# Shaping a minibinder against a polyketide cyclase/dehydrase

The target was a polyketide cyclase/dehydrase from the Terrabacteria group, or possibly one domain of it: MEAIAFESRHISTRIARPAADVYAYASNPANLPEWAEGLGDTIEEIDGQWVAESSPMGRVVVVFAPRNEFGVLDHDVTLPSGEVVHNPMRVIADDTGGCEVLFTLRRQPDMSDERFQRDADMVAGDLAALKRVMERA

The starting design was a 73-residue minibinder: KKVYSKEELAKNFQEYFKLAEENGDFVEDYDELADAIAEKFDIDLENEEQEELFEKYLRIFYRYYLSLKSRKQ

Co-folded model of the target and the binder:
Amino acid sequence: MEAIAFESRHISTRIARPAADVYAYASNPANLPEWAEGLGDTIEEIDGQWVAESSPMGRVVVVFAPRNEFGVLDHDVTLPSGEVVHNPMRVIADDTGGCEVLFTLRRQPDMSDERFQRDADMVAGDLAALKRVMERA
Amino acid sequence: KKVYSKEELAKNFQEYFKLAEENGDFVEDYDELADAIAEKFDIDLENEEQEELFEKYLRIFYRYYLSLKSRKQ
Repeated sequence: MEAIAFESRHISTRIARPAADVYAYASNPANLPEWAEGLGDTIEEIDGQWVAESSPMGRVVVVFAPRNEFGVLDHDVTLPSGEVVHNPMRVIADDTGGCEVLFTLRRQPDMSDERFQRDADMVAGDLAALKRVMERA
Repeated sequence: KKVYSKEELAKNFQEYFKLAEENGDFVEDYDELADAIAEKFDIDLENEEQEELFEKYLRIFYRYYLSLKSRKQ
């Protein structure tokens, strides 16, 4: 029996700010438009849900993992189709007073190499934007 | 050519998908899709800020576009 192999890619950036600061900023869905550029200008809390109405995909709902002390920034994006995209993400303190932000991208079955690489590039771009926002003087 | 705000540009992408769905006319190639959207809405990609925003939105849109196409086929 042949096992289905699922490729994971771990994309990261180093941020010259304390892990706690990066966690506090990134775990707040209100800040998503500042670094996750595909959500448009606004996200609002509506009936206990964080909703971005102006994304290029349409109305999306964003749910973060519960507040935690472990740097867990996992979040789900629910598309207008009802499809849920899970985004495993972590902030990890380093030994220098800064941190590393890590995103785990999982290849979907039948995803082409080209599409998987474009997803990886998008994640790298978002992490670069987060780094820029956090390191801004 | 036209320069759109973030909100306006997002609506252009949403409208493009709606029209593609209604007509059954899905462009699968990334670069061809970029050209089709830019031409459809007369987007000024010579404006540097517009081009940067367009590319960011296109990447996000394309990630989900083929998935949404598959559900409608």

The site on the target combined loops around Gly38 and Pro56, a strand surface carrying Leu79, Glu83 and Val85, and a helix bearing Arg115, Arg118 and Met122. The binder met it mainly with helices 1 and 3. Each design was made from, and compared with, the best one so far, called the parent; mutations always refer to the binder. Every structure, gain, loss and tie here was computed rather than measured.

## The Pro56 loop and the target helix

F13Y+L68F underperformed the starting design in silico. Binder Phe13 had rested on target Pro56, while binder Leu68 only grazed target Ser81. Both side chains grew, but the model found no reliable binding arrangement to show which mattered.

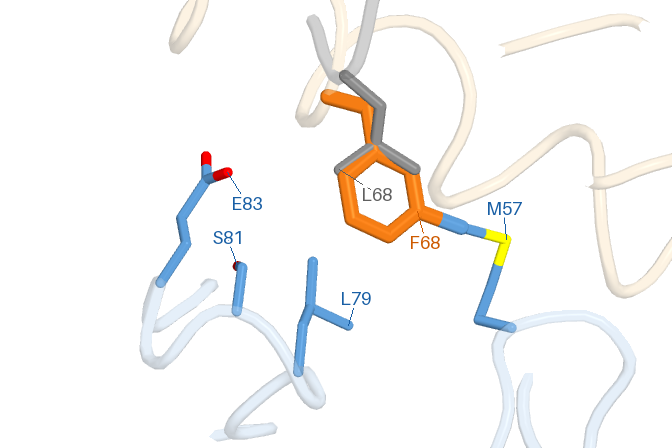
L68F near target Met57, Leu79, Ser81 and Glu83, with the old side chain gray, the new one orange and target residues blue. Dashes in these pictures mark polar contacts in a single prediction; some don't hold up in repeat predictions, and the text doesn't count them.

F13Y+F61W was strongly disfavored by the calculation. Both phenylalanines had lain against target Pro56, a natural partner for aromatic rings. An added hydroxyl or a larger ring may have disturbed that fit, though the new complex was too uncertain to tell.

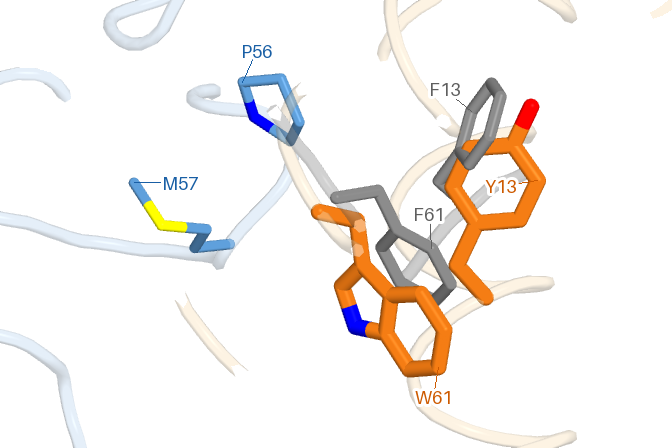
F13Y+F61W beside target Pro56 and Met57.

E7T+I60N+Y64W came out about level with the parent and was not kept. Binder Asn60 hydrogen-bonded to the backbone of target Gly38 but gave up isoleucine's packing on target Pro56 and Met122. Binder Trp64 reached target Pro80 instead of Val85, and binder Thr7 stayed peripheral. The binder shifted and gained salt bridges to target Glu37 and Arg118, perhaps offsetting the lost packing.

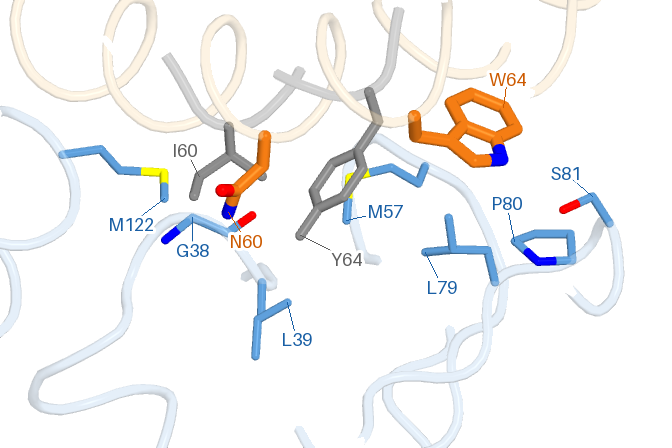
I60N+Y64W among target Gly38, Met57, Leu79, Pro80 and Met122.

R63L alone underperformed in silico. Binder Arg63 had made a backbone hydrogen bond to target Arg115, and the mutant could not be placed reliably. Leucine has the same backbone, so that contact did not explain the loss.

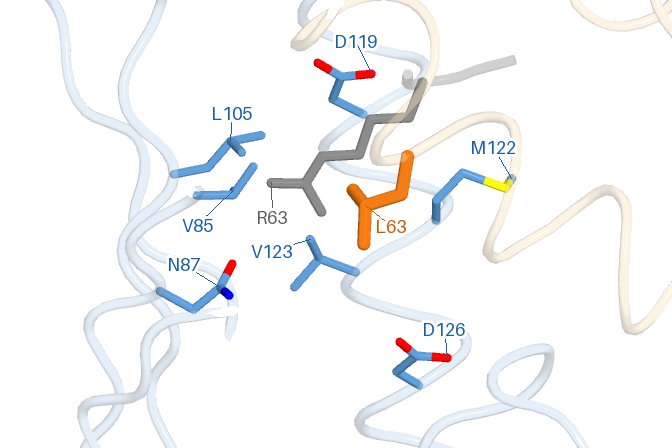
R63L near target Val85, Asp119, Met122 and Asp126.

The calculation heavily disfavored F13R+Y30E+L66E and left its binding geometry unresolved. Binder Phe13 and Tyr30 had leaned on target Pro56 and Arg118 respectively, with binder Leu66 brushing target Arg115. Charged side chains were probably poor substitutes for this packing.

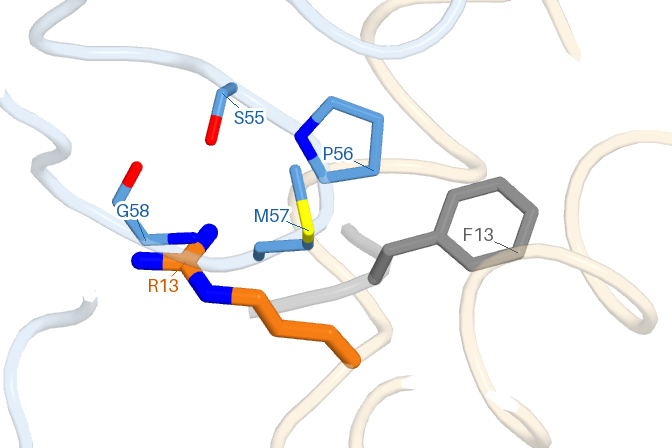
F13R beside target Ser55, Pro56, Met57 and Gly58.

A10L outperformed the starting design in silico and became the parent. Alanine had only skimmed the target loop, whereas leucine settled against target Ser54 and Pro56, probably filling spare room with nonpolar surface. Elsewhere, binder Glu21 gained contact with target Ser81, and binder Lys6 stopped packing against target Asp41.

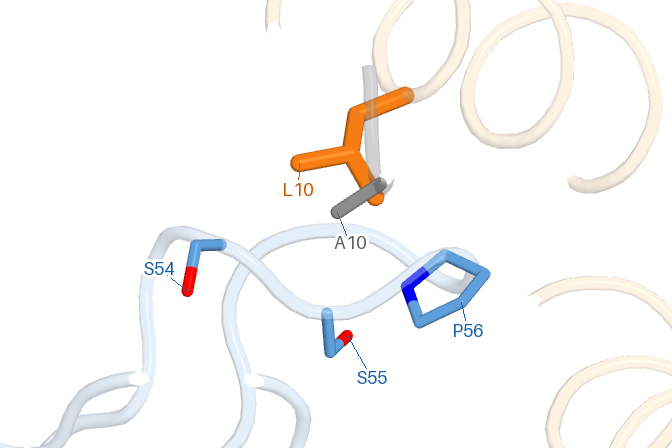
A10L facing target Ser54, Ser55 and Pro56.

F13V+Y64R underperformed by a wide margin in silico, yielding no trustworthy complex. Valine removed a ring from target Pro56, and arginine put a charge where binder Tyr64 had covered target Met57, Leu79 and Val85. Either could have spoiled the hydrophobic center.

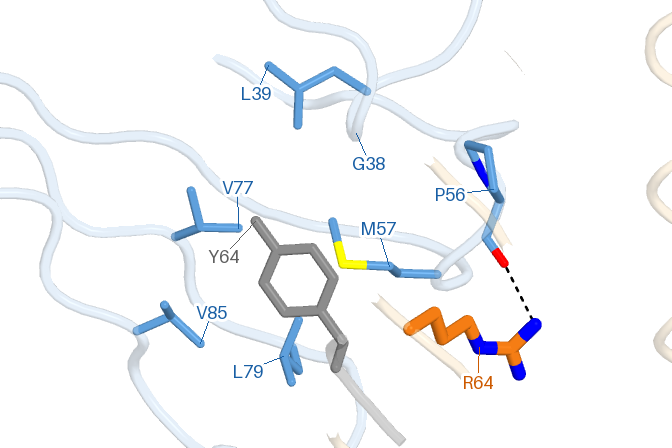
Y64R near target Met57, Leu79 and Val85.

L10K+L58F+R59K was disfavored by the calculation. Binder Lys10 kept the loop packing and added a salt bridge to target Asp41 and a hydrogen bond to the target's Ser54 backbone. However, binder Lys59 lost arginine's salt bridge to target Glu37, binder Gln14 let go of target Pro56, and binder position 58 still made no lasting contact. The new polar bonds apparently could not repay the losses.

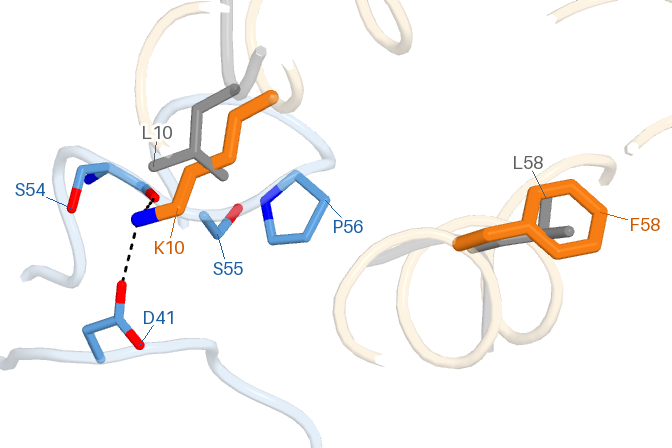
L10K+L58F with target Asp41, Ser54, Ser55 and Pro56.

In silico, F17A+Y57N+Y64L greatly underperformed the parent. Binder Ala17 and Asn57 still touched target Met57 and Pro56 respectively, but binder Leu64 no longer reached target Val85. Replacing three aromatic rings with smaller groups likely thinned the packing even where contacts survived.

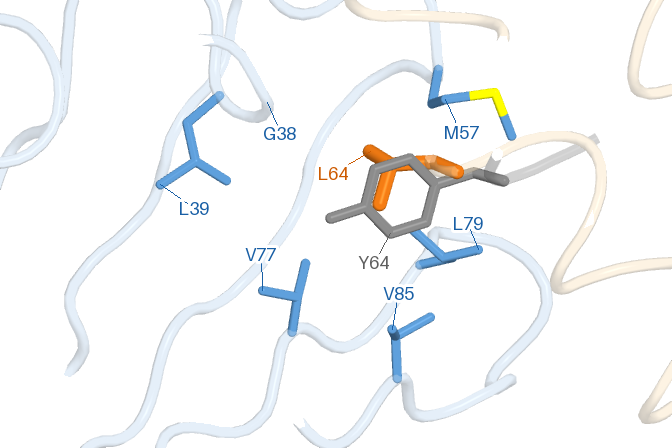
Y64L near target Met57, Leu79 and Val85.

## Helix 3 and the charged rim

R59M+L66K+S70Q was sharply disfavored by the calculation, with no dependable placement on the target. Methionine could not keep the salt bridge to target Glu37, and lysine brought a like charge to where binder Leu66 had packed against target Arg115. Binder Ser70's hydrogen bonds to target Gln108 and Asp110 may also have suffered.

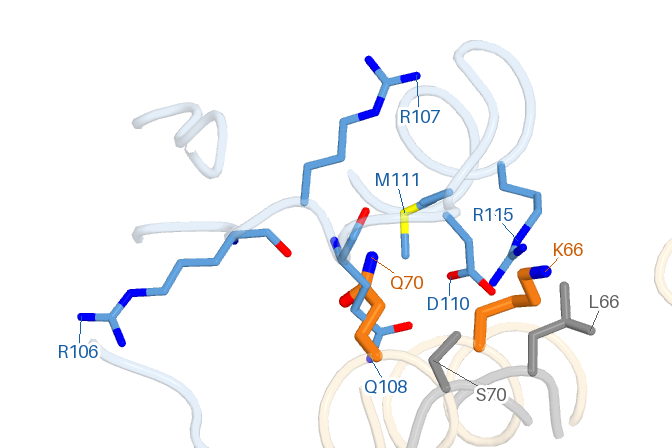
L66K+S70Q laid onto the parent's pose, near target Gln108, Asp110 and Arg115.

The calculation favored K56D+S67I, and both mutations were carried forward. Binder Ile67 packed against target Val85, a hydrophobic partner that serine had hardly reached, and binder Arg63 gained a salt bridge to target Asp119. Binder Asp56 lost lysine's bridge to target Asp41 and sat near the like charge of target Glu37. That made S67I the more plausible source of the gain, though neither mutation was tested alone.

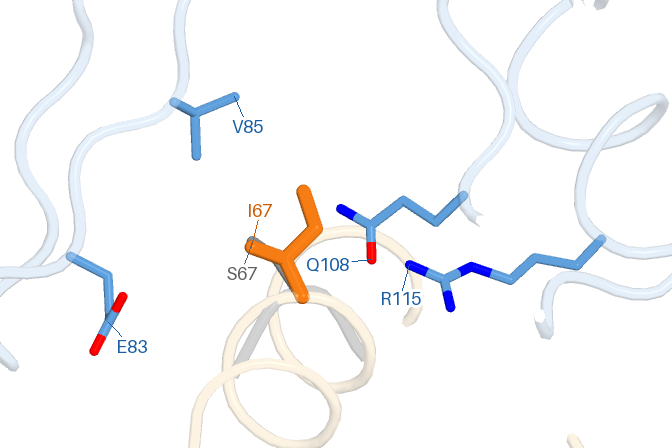
S67I near target Glu83, Val85, Gln108 and Arg115.

Y16F+S70D+K72R outperformed the parent in silico and replaced it. None of these positions had held a steady target contact in that parent, and binder Phe16 still had none. Binder Asp70 now formed a salt bridge with target Arg115, while binder Arg72 paired with target Glu83 and hydrogen-bonded to the target's Ser81 backbone. Complementary charges at the rim probably helped, although their shares could not be separated.

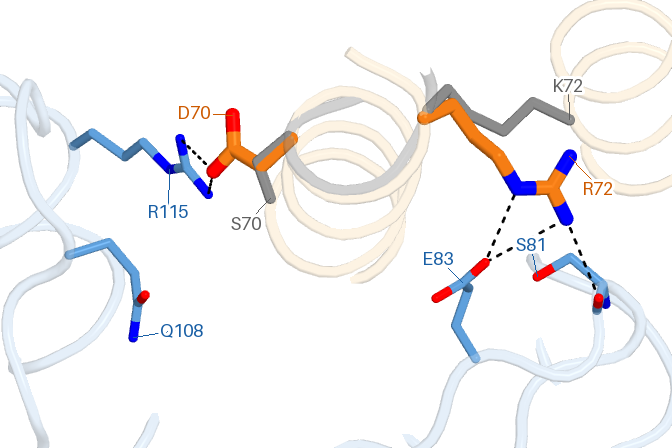
S70D+K72R with target Ser81, Glu83 and Arg115.

E21D+R59K+R63M underperformed severely in silico and gave no convincing complex. Binder Arg59 and Arg63 had formed salt bridges with target Glu37 and Asp119, and binder Glu21 had touched target Ser81. Methionine removed one charge outright, and the other replacements may have lacked the necessary reach.

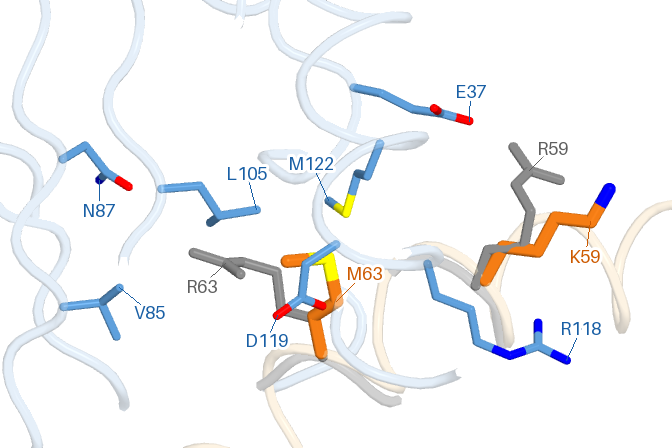
R59K+R63M laid onto the parent's pose, near target Glu37, Asp119 and Met122.

## Around Met57 and the strand surface

The calculation strongly disfavored Q14V+I60H+Y64M, whose position on the target remained uncertain. Binder Gln14 had hydrogen-bonded to the backbone of target Glu53 and Ser55, which valine's side chain cannot do. Binder Ile60 had nestled among target Glu37, Gly38, Pro56, Met57 and Met122, a mostly nonpolar setting perhaps unsuited to histidine. The binder's Tyr64 ring was lost as well.

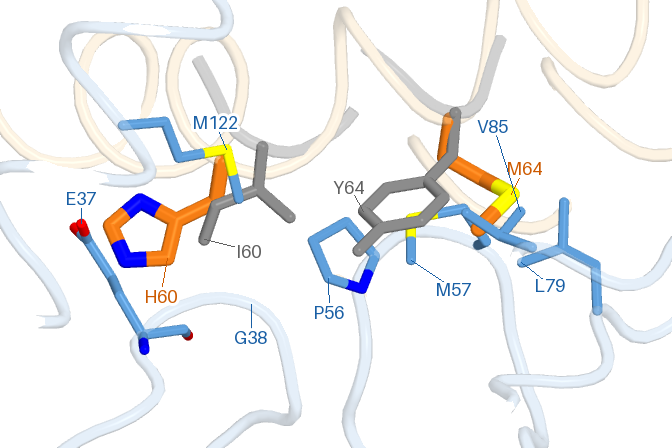
I60H+Y64M laid onto the parent's pose, among target Gly38, Met57, Val85 and Met122.

L10I+Y30F+L68K markedly underperformed in silico. The mutations moved a side-chain branch beside target Pro56, removed a hydroxyl near target Arg118 and added a charge near target Glu83. Without a credible model of the complex, the cause stayed open.

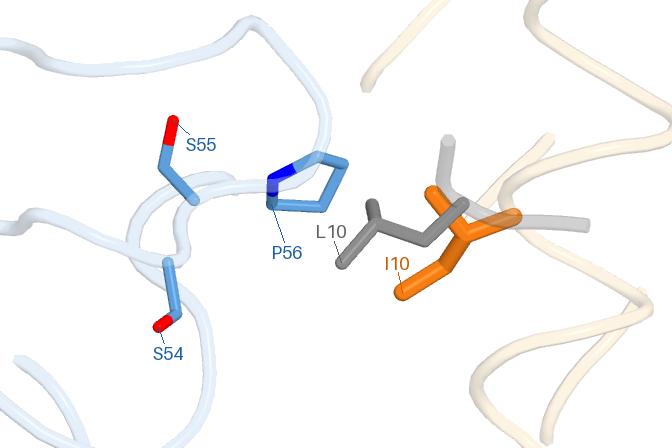
L10I beside target Ser54, Ser55 and Pro56.

F17N by itself was heavily disfavored by the calculation. Asparagine still touched target Met57, but a small polar amide is probably a poor cover for methionine. The effect also spread: binder Gln14 lost its hydrogen bond to target Glu53 and its packing on target Pro56, and binder Glu21 left target Ser81.

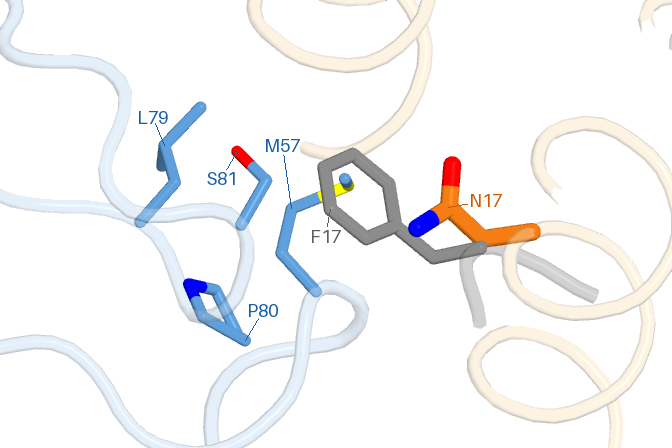
F17N near target Met57, Leu79, Pro80 and Ser81.

Q14L+R59K+I60L underperformed greatly in silico, and no binding mode emerged with confidence. Leucine could not supply binder Gln14's side-chain hydrogen bonds. The milder swaps may also have disturbed binder Arg59's bridge to target Glu37 and binder Ile60's fit between the target's loops and helix.

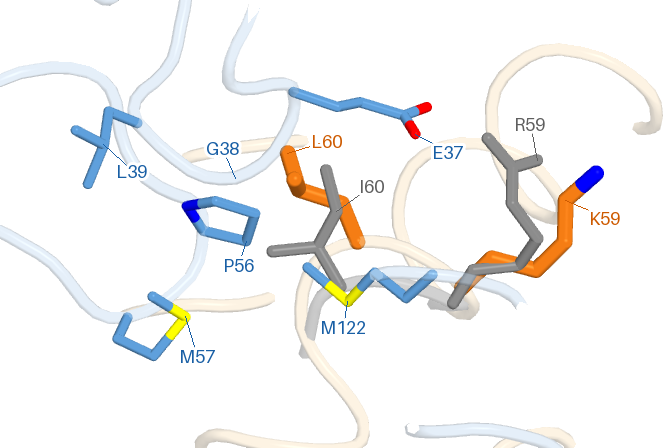
R59K+I60L laid onto the parent's pose, near target Glu37, Gly38, Pro56 and Met122.

The calculation sharply disfavored L68I. Leucine had made only glancing contact with target Ser81 and Glu83, whereas isoleucine packed against target Leu79 and Glu83, so the contacts did not explain the result. One possibility is that the beta-branched side chain suited the binder's helix less well.

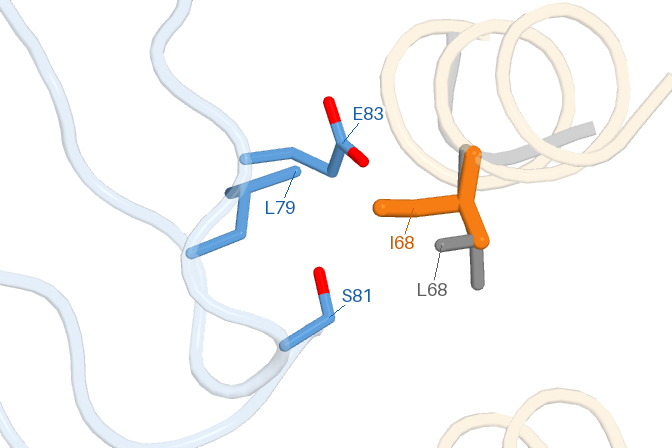
L68I beside target Leu79, Ser81 and Glu83.

K6H+Y64F+R71M underperformed by a large margin in silico and could not be positioned reliably. Binder Lys6 and Arg71 had formed salt bridges with target Asp41 and Glu83, the arginine also bonding to the target's Val84 backbone. With those polar groups replaced too, the importance of binder Tyr64's hydroxyl remained unknown.

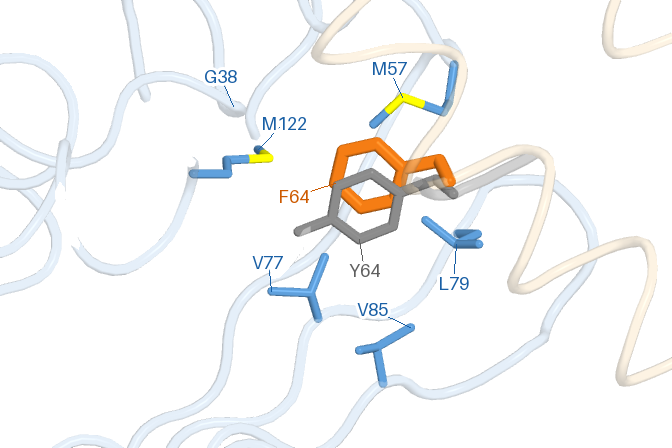
Y64F laid onto the parent's pose, near target Met57, Leu79 and Val85.

## The whole interface

The best design combined A10L+Y16F+K56D+S67I+S70D+K72R. It far outperformed the start in silico and had a confidently predicted interface.

Its sequence was: KKVYSKEELLKNFQEFFKLAEENGDFVEDYDELADAIAEKFDIDLENEEQEELFEDYLRIFYRYYLILKDRRQ

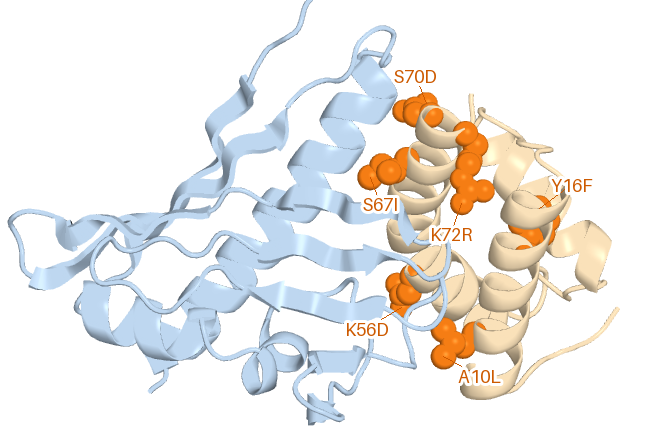
The final complex, with the target pale blue, the binder pale orange and side chains that differ from the start as orange spheres.

The predictions favored a hydrophobic center around target Pro56 and Met57, built from binder Leu10 and Ile60 and the aromatic rings of binder Phe13, Phe17, Tyr57, Phe61 and Tyr64. Binder Ile67 extended this surface onto target Val85, while binder Gln14 supplied an amide for the target loop's backbone.

Around that center, they favored complementary charges: binder Lys6, Arg59 and Arg63 opposite target Asp41, Glu37 and Asp119, binder Arg71 and Arg72 opposite target Glu83, and binder Asp70 opposite target Arg115.

They disfavored designs that shrank or charged the central aromatics, made binder Gln14 nonpolar or replaced the interface arginines, although most of that evidence came from combined mutations. Even the conservative L68I was costly. Overall, the calculations favored keeping the center intact and adding well-matched side chains where the binder had not yet engaged the target.